Minibinder design against a PemK-like protein

The target is a PemK-like protein from Metallibacterium, or possibly one domain of it. Its site spans two helical stretches, a strand and neighboring loops. All structures and outcomes here are model predictions, and experiments might show something different.

Target sequence: MDAGDIVHLDFTPSAGHEMRGPHYALVISRRAFNQASGIVWVCPISQGEAAAQRAGGFLVTLMGAGTQTLGSIQVHLLRGVDTRARGARRVEKVPPHILNEVLDIIATATGMAT

Starting minibinder, 93 residues: MTKADVLKEQREDFKAFVKSGEGISEEVLKSIKKIFSEEKVEKMTPEELQKKLNDFLKELIKEGKIDRQDAILLSAQALQAIMKYLEEQEKKQ

Residues belong to the binder unless marked as the target's.

1. Asn54Ser, Asp67Glu and Gln80Ile replace residues that bond to the target's Thr110 backbone, Arg30 side chain and Leu78 backbone, respectively. Should the binder carry them, its predicted affinity holds about steady, so the starting design stays. All three bonds disappear, but Ser54 rests on target Gly111 and Met112, and Ile80 on target Trp41 and Leu78, which may compensate.

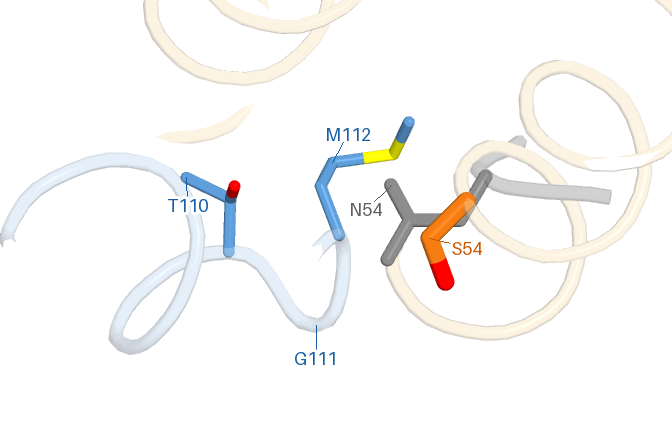
Asn54Ser beside target Thr110, Gly111 and Met112, with the old side chain gray, the new one orange and target residues blue. These views use one predicted model apiece and draw its polar contacts as dashes; the discussion ignores those that don't recur across predictions.

2. Asp13Glu alters a residue without steady contact, Asp67Asn one salt-bridged to target Arg30, and Ala76Ser one grazing target Leu78, Ile106 and Thr110. When they are introduced, modelled binding hardly changes, and none is kept. The bridge is lost, but Glu22 forms its own with target Arg30, perhaps standing in.

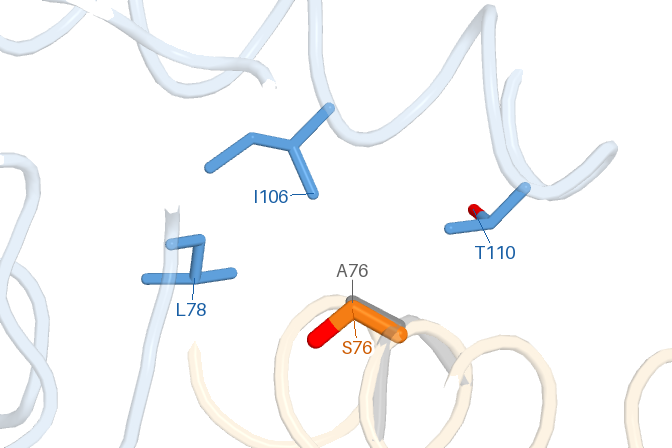
Ala76Ser beside target Leu78, Ile106 and Thr110.

3. This candidate combines Gln10Phe, Arg68Lys and Ser75Met. Gln10 has no lasting contact, Arg68 brushes target Asp104 and Ala107, and Ser75 lies against target Thr110 and Met112. The computed change in binding is negligible, and the candidate is set aside. Met75 keeps the same partners, Lys68 grazes the target's tail, Phe10 finds no partner, and Asn54 gains a hydrogen bond to target Gly111.

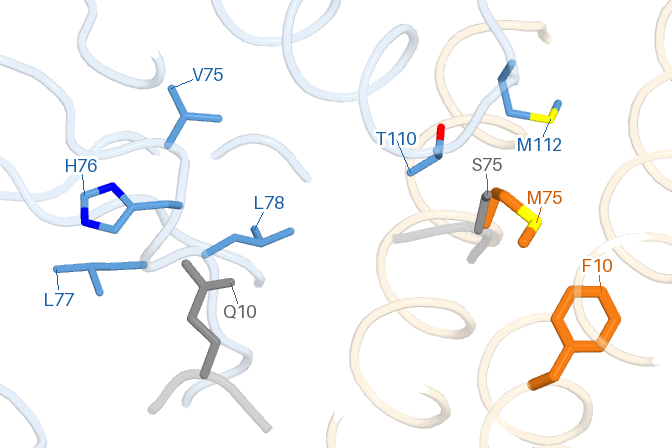
Ser75Met and Gln10Phe, with target residues including Leu78, Thr110 and Met112.

4. Lys3Tyr and Val6Leu lie off the interface, while Asn54Lys replaces a residue bonded to the target's Thr110 backbone and resting on its Met112. The candidate's predicted binding is looser than that of the best design so far, and it is dropped. It cannot be placed reliably. Since serine is tolerated at 54, lysine's length or charge is a likelier cause than the missing bond, though the other substitutions may contribute.

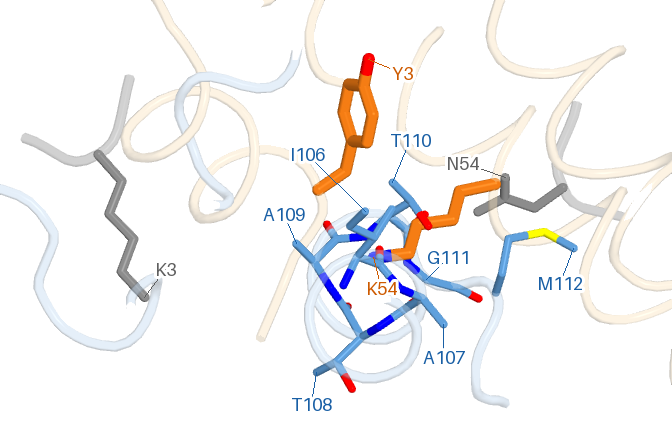
Asn54Lys and Lys3Tyr laid onto the earlier pose, with target Ile106 through Met112.

5. Phe17Leu changes the helix 1 ring that meets target Phe33, and Ser75Met again changes the neighbor of target Thr110 and Met112. Predicted association is disfavored relative to the best design so far, which stays. The binding arrangement is uncertain, but Met75 is tolerated in candidate 3, so suspicion falls on lost aromatic packing at 17.

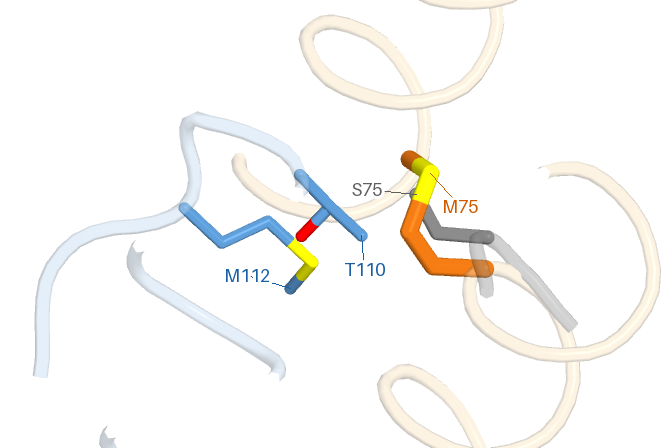
Ser75Met beside target Thr110 and Met112.

6. Phe17Tyr adds a hydroxyl to the ring against target Phe33, and Arg68Leu removes a charge near target Asp104. The substitutions reduce predicted affinity and are discarded. No dependable structure emerges. A buried hydroxyl or the missing charge could be responsible.

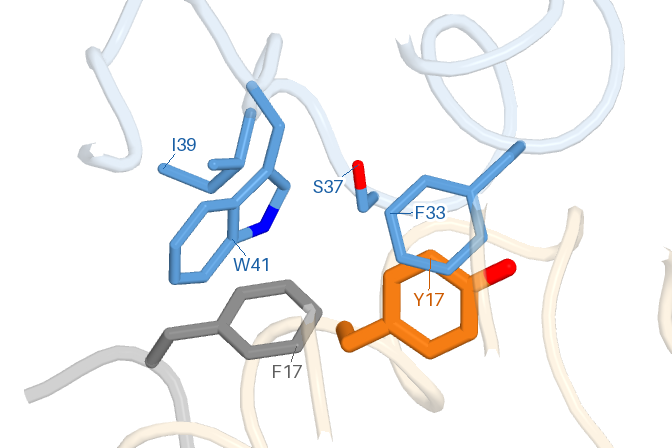
Phe17Tyr laid onto the earlier pose, near target Phe33, Ser37, Ile39 and Trp41.

7. The substitutions are Ser31Glu, Lys58Arg and Gln69Leu. Ser31 is off the interface, Lys58 bonds to the target's Gly111 backbone, and Gln69 leans on target Leu103. Should the binder carry all three, its affinity is expected to rise, and this becomes the best design so far. Arg58 bonds to the backbones of target Gly111 and Met112 and reaches target Thr114, while Leu69 covers target Arg30 and Leu103. Arginine's extra hydrogen-bond donors and leucine's nonpolar surface may both help.

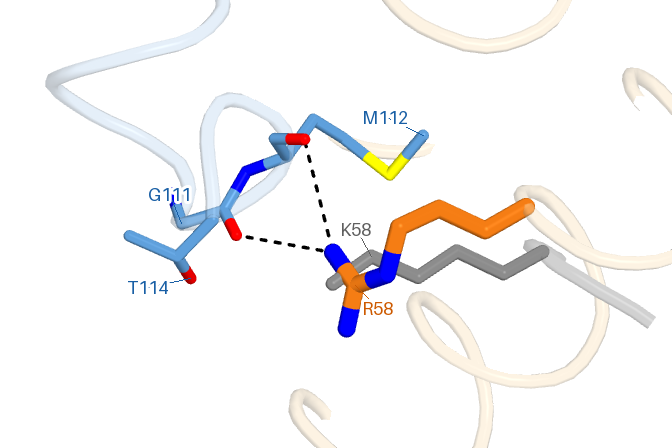
Lys58Arg beside target Gly111, Met112 and Thr114.

8. Asp67Val and Arg68Ser remove adjacent charges. Asp67 now only grazes target Arg30, whereas Arg68 forms a salt bridge with target Asp104. When they are introduced, predicted binding declines sharply, and neither is kept. The new contacts cannot be established. Losing the positive charge at 68 is a plausible cause, consistent with the lysine and leucine candidates, although Val67 may also matter.

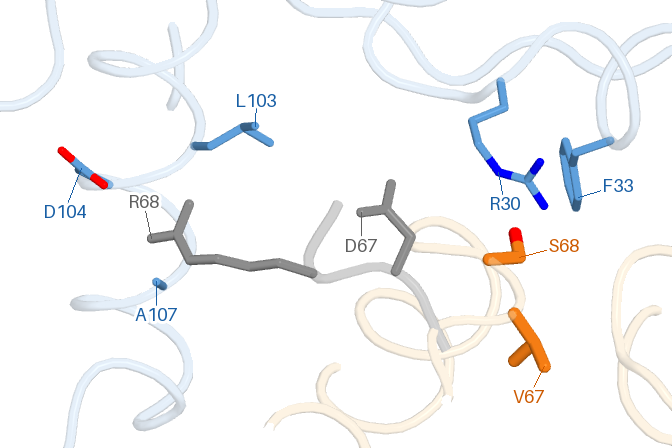
Arg68Ser and Asp67Val laid onto the earlier pose, near target Arg30, Leu103 and Asp104.

9. Asp70Asn neutralizes a salt-bridge partner of target Arg30, and Gln77Met replaces an amide lying on target Trp41. Computed binding increases greatly, and both are carried forward. Asn70 only skims target Arg30, but Met77 spans target Phe33 and Trp41, Ser20 meets target Phe33, and Glu22 settles against target Arg30. Flexible, nonpolar methionine probably suits this aromatic pair, though its share of the gain is not isolated.

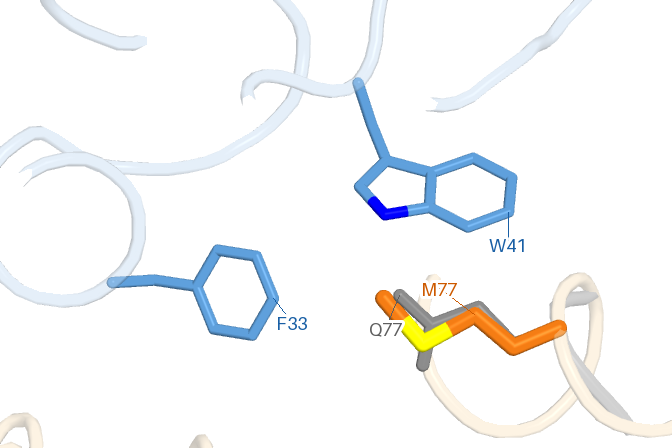
Gln77Met beside target Phe33 and Trp41.

10. Ser20Leu enlarges a residue against target Ala32 and Phe33, while Ala76Gly trims one lightly touching target Leu78, Ile106 and Thr110. The candidate is predicted to bind far more loosely and is dropped. Its placement is unresolved. Leucine may crowd a close contact, or glycine may destabilize helix 5.

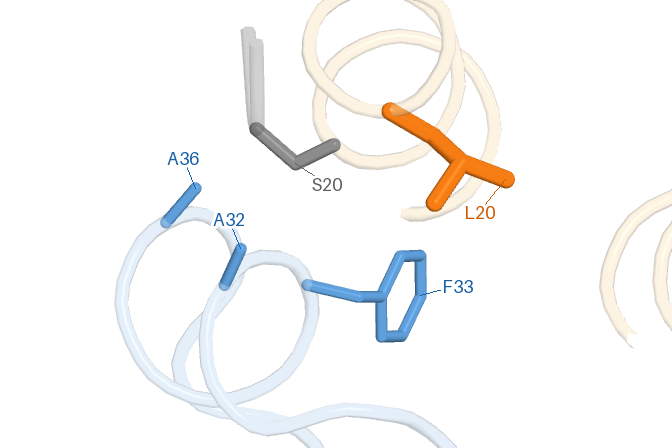
Ser20Leu laid onto the earlier pose, near target Ala32, Phe33 and Ala36.

11. Leu73Tyr and Gln80Trp replace two neighbors of target Trp41. Leu73 also meets target Ser29, and Gln80 bonds to the target's Leu78 backbone. Modelled association is strongly disfavored, and neither is retained. No trustworthy complex results, so crowding by the larger rings is only a guess.

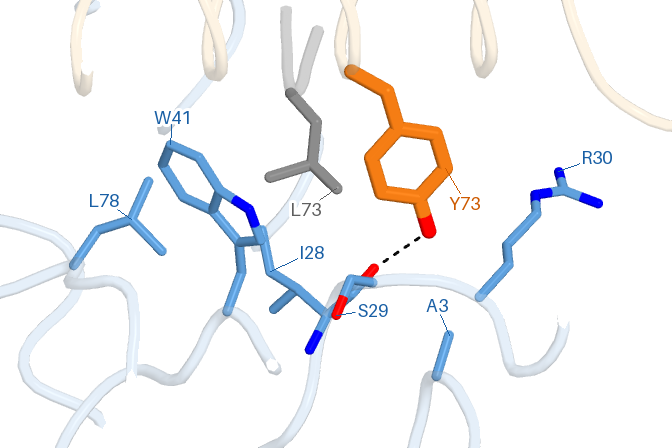
Leu73Tyr among target Ile28, Ser29, Arg30 and Trp41.

12. Lys15Glu lies off the interface, Met77Gln restores the amide beside target Phe33 and Trp41, and Gln80His replaces the hydrogen-bond partner of target Leu78. The substitutions reduce computed affinity and are not kept. Gln77 and His80 touch only target Trp41, and Ser20 leaves target Phe33, although Ala16 reaches target Ser37. Poorer coverage of target Phe33 probably contributes.

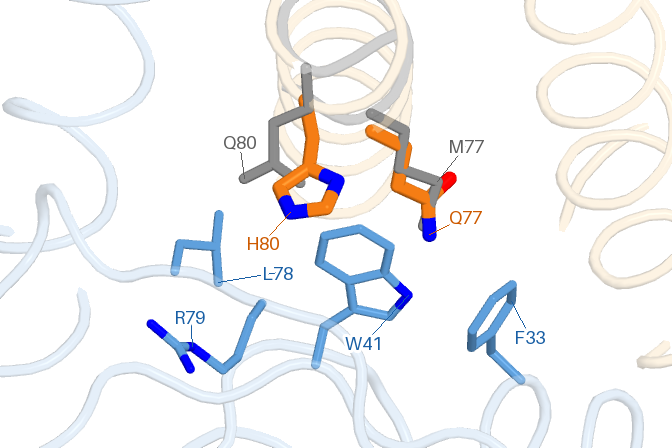
Gln80His and Met77Gln beside target Phe33, Trp41 and Leu78.

13. Lys43Gly changes a noncontacting residue, Leu79Ala shortens one resting on target Thr110, and Gln80Leu replaces the amide against target Trp41 and Leu78. Should the binder carry them, its expected affinity stays about level, and the best design so far stands. Ala79 scarcely reaches target Thr110, and Leu80 retains only target Trp41. The lost contacts may be minor, or opposing effects may cancel.

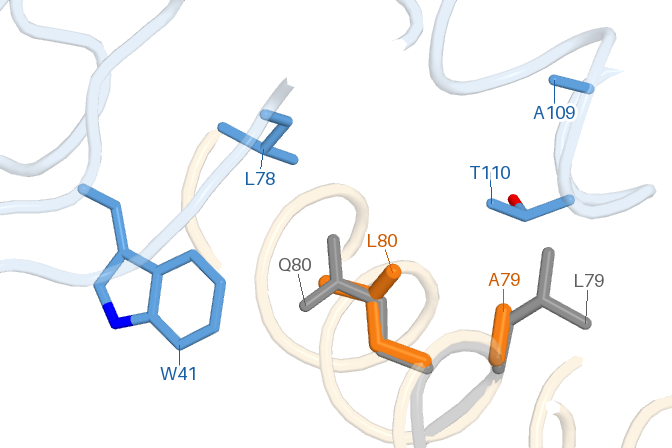
Gln80Leu and Leu79Ala beside target Trp41, Leu78 and Thr110.

14. Gln80Leu, at the contact with target Trp41 and Leu78, now comes with Ser25Thr and Glu88Asp, both off the interface. When they are introduced, predicted binding improves, and all three are carried forward. Leu80 lies on target Trp41 without the backbone bond, while Thr25 and Asp88 make no steady contact. Nonpolar packing on the ring, with Leu79 intact, may explain the gain, but indirect effects of the other two remain possible.

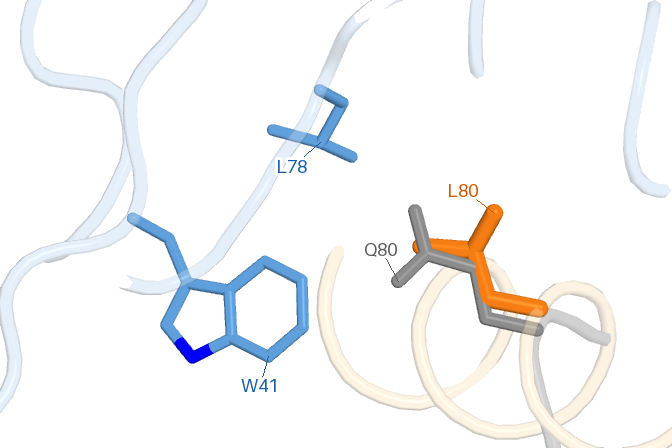
Gln80Leu beside target Trp41 and Leu78.

15. Ser75Thr adds a methyl to a residue now hydrogen-bonded to target Thr110, and Met77Leu changes the one spanning target Phe33 and Trp41. Computed binding decreases greatly, and both are discarded. Thr75 keeps its packing but loses the bond. Leu77 and Ser20 both miss target Phe33, while Ala16 meets target Ser37. As in candidate 12, methionine's reach seems important, though the lost bond may add to the cost.

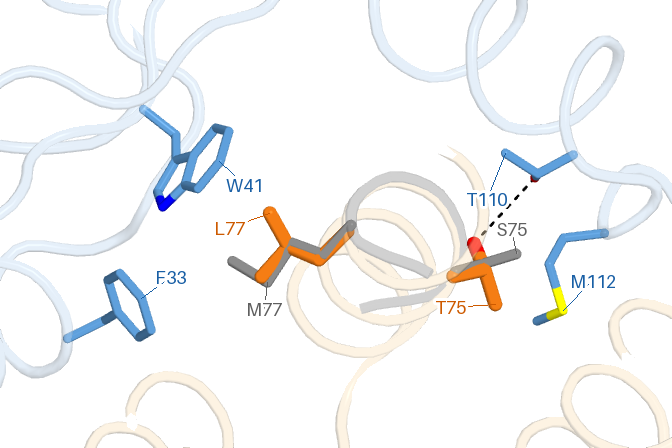
Ser75Thr and Met77Leu beside target Phe33, Trp41, Thr110 and Met112.

16. Ala71Val, Ile72Trp and Leu73Asn run along helix 5. Ala71 grazes target Met112, Ile72 sits on target Leu103, Ile106 and Ala107, and Leu73 on target Ser29 and Trp41. The candidate is predicted to bind much more loosely and is dropped. Its position on the target is uncertain. Bulk at 72 or polarity at 73 could disrupt the nonpolar center of the interface.

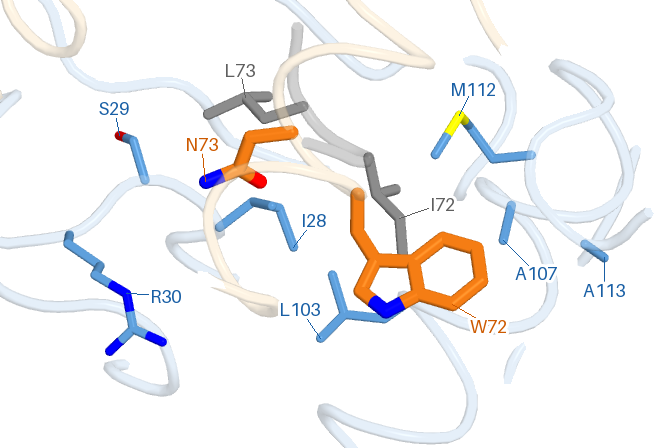
Ile72Trp and Leu73Asn laid onto the earlier pose, near target Ser29, Leu103 and Ala107.

The best design overall is candidate 14, which carries Ser25Thr, Ser31Glu, Lys58Arg, Gln69Leu, Asp70Asn, Gln77Met, Gln80Leu and Glu88Asp. Its predicted binding is far better than the starting design's, and its interface is modelled with confidence.

Final sequence: MTKADVLKEQREDFKAFVKSGEGITEEVLKEIKKIFSEEKVEKMTPEELQKKLNDFLRELIKEGKIDRLNAILLSAMALLAIMKYLEDQEKKQ

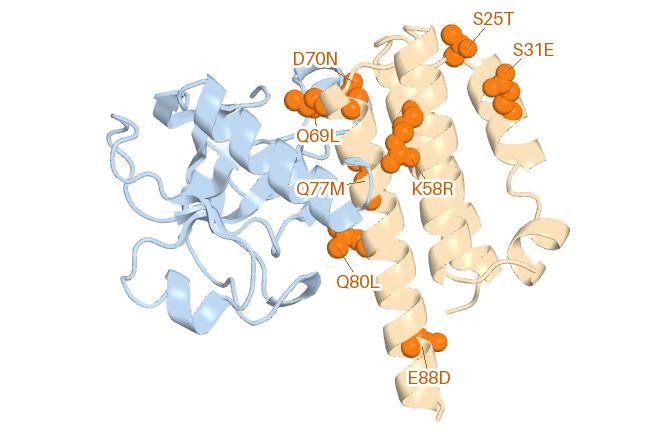
The final complex, with the target pale blue, the binder pale orange and side chains that differ from the start as orange spheres.

The predictions favor a largely nonpolar face on helix 5: Leu69 and Ile72 against target Leu103, Leu73 and Leu80 against target Trp41, and especially a long, flexible Met77 reaching both target Trp41 and Phe33. From helix 1, aromatic Phe17 and small Ser20 complete the cover of target Phe33. At the edges, the predictions favor a positive charge at 68 for target Asp104, and hydrogen-bond donors at 54, 58 and 75 for target Thr110 through Met112. The acids at 67 and 70 appear replaceable by asparagine.

Because the substitutions come in groups, individual cautions are inferences. The predictions argue against extra bulk at 20, 72 and 73, large rings at 80, lysine at 54, asparagine at 73, glycine at 76, uncharged residues at 68, and replacing Phe17 or Met77.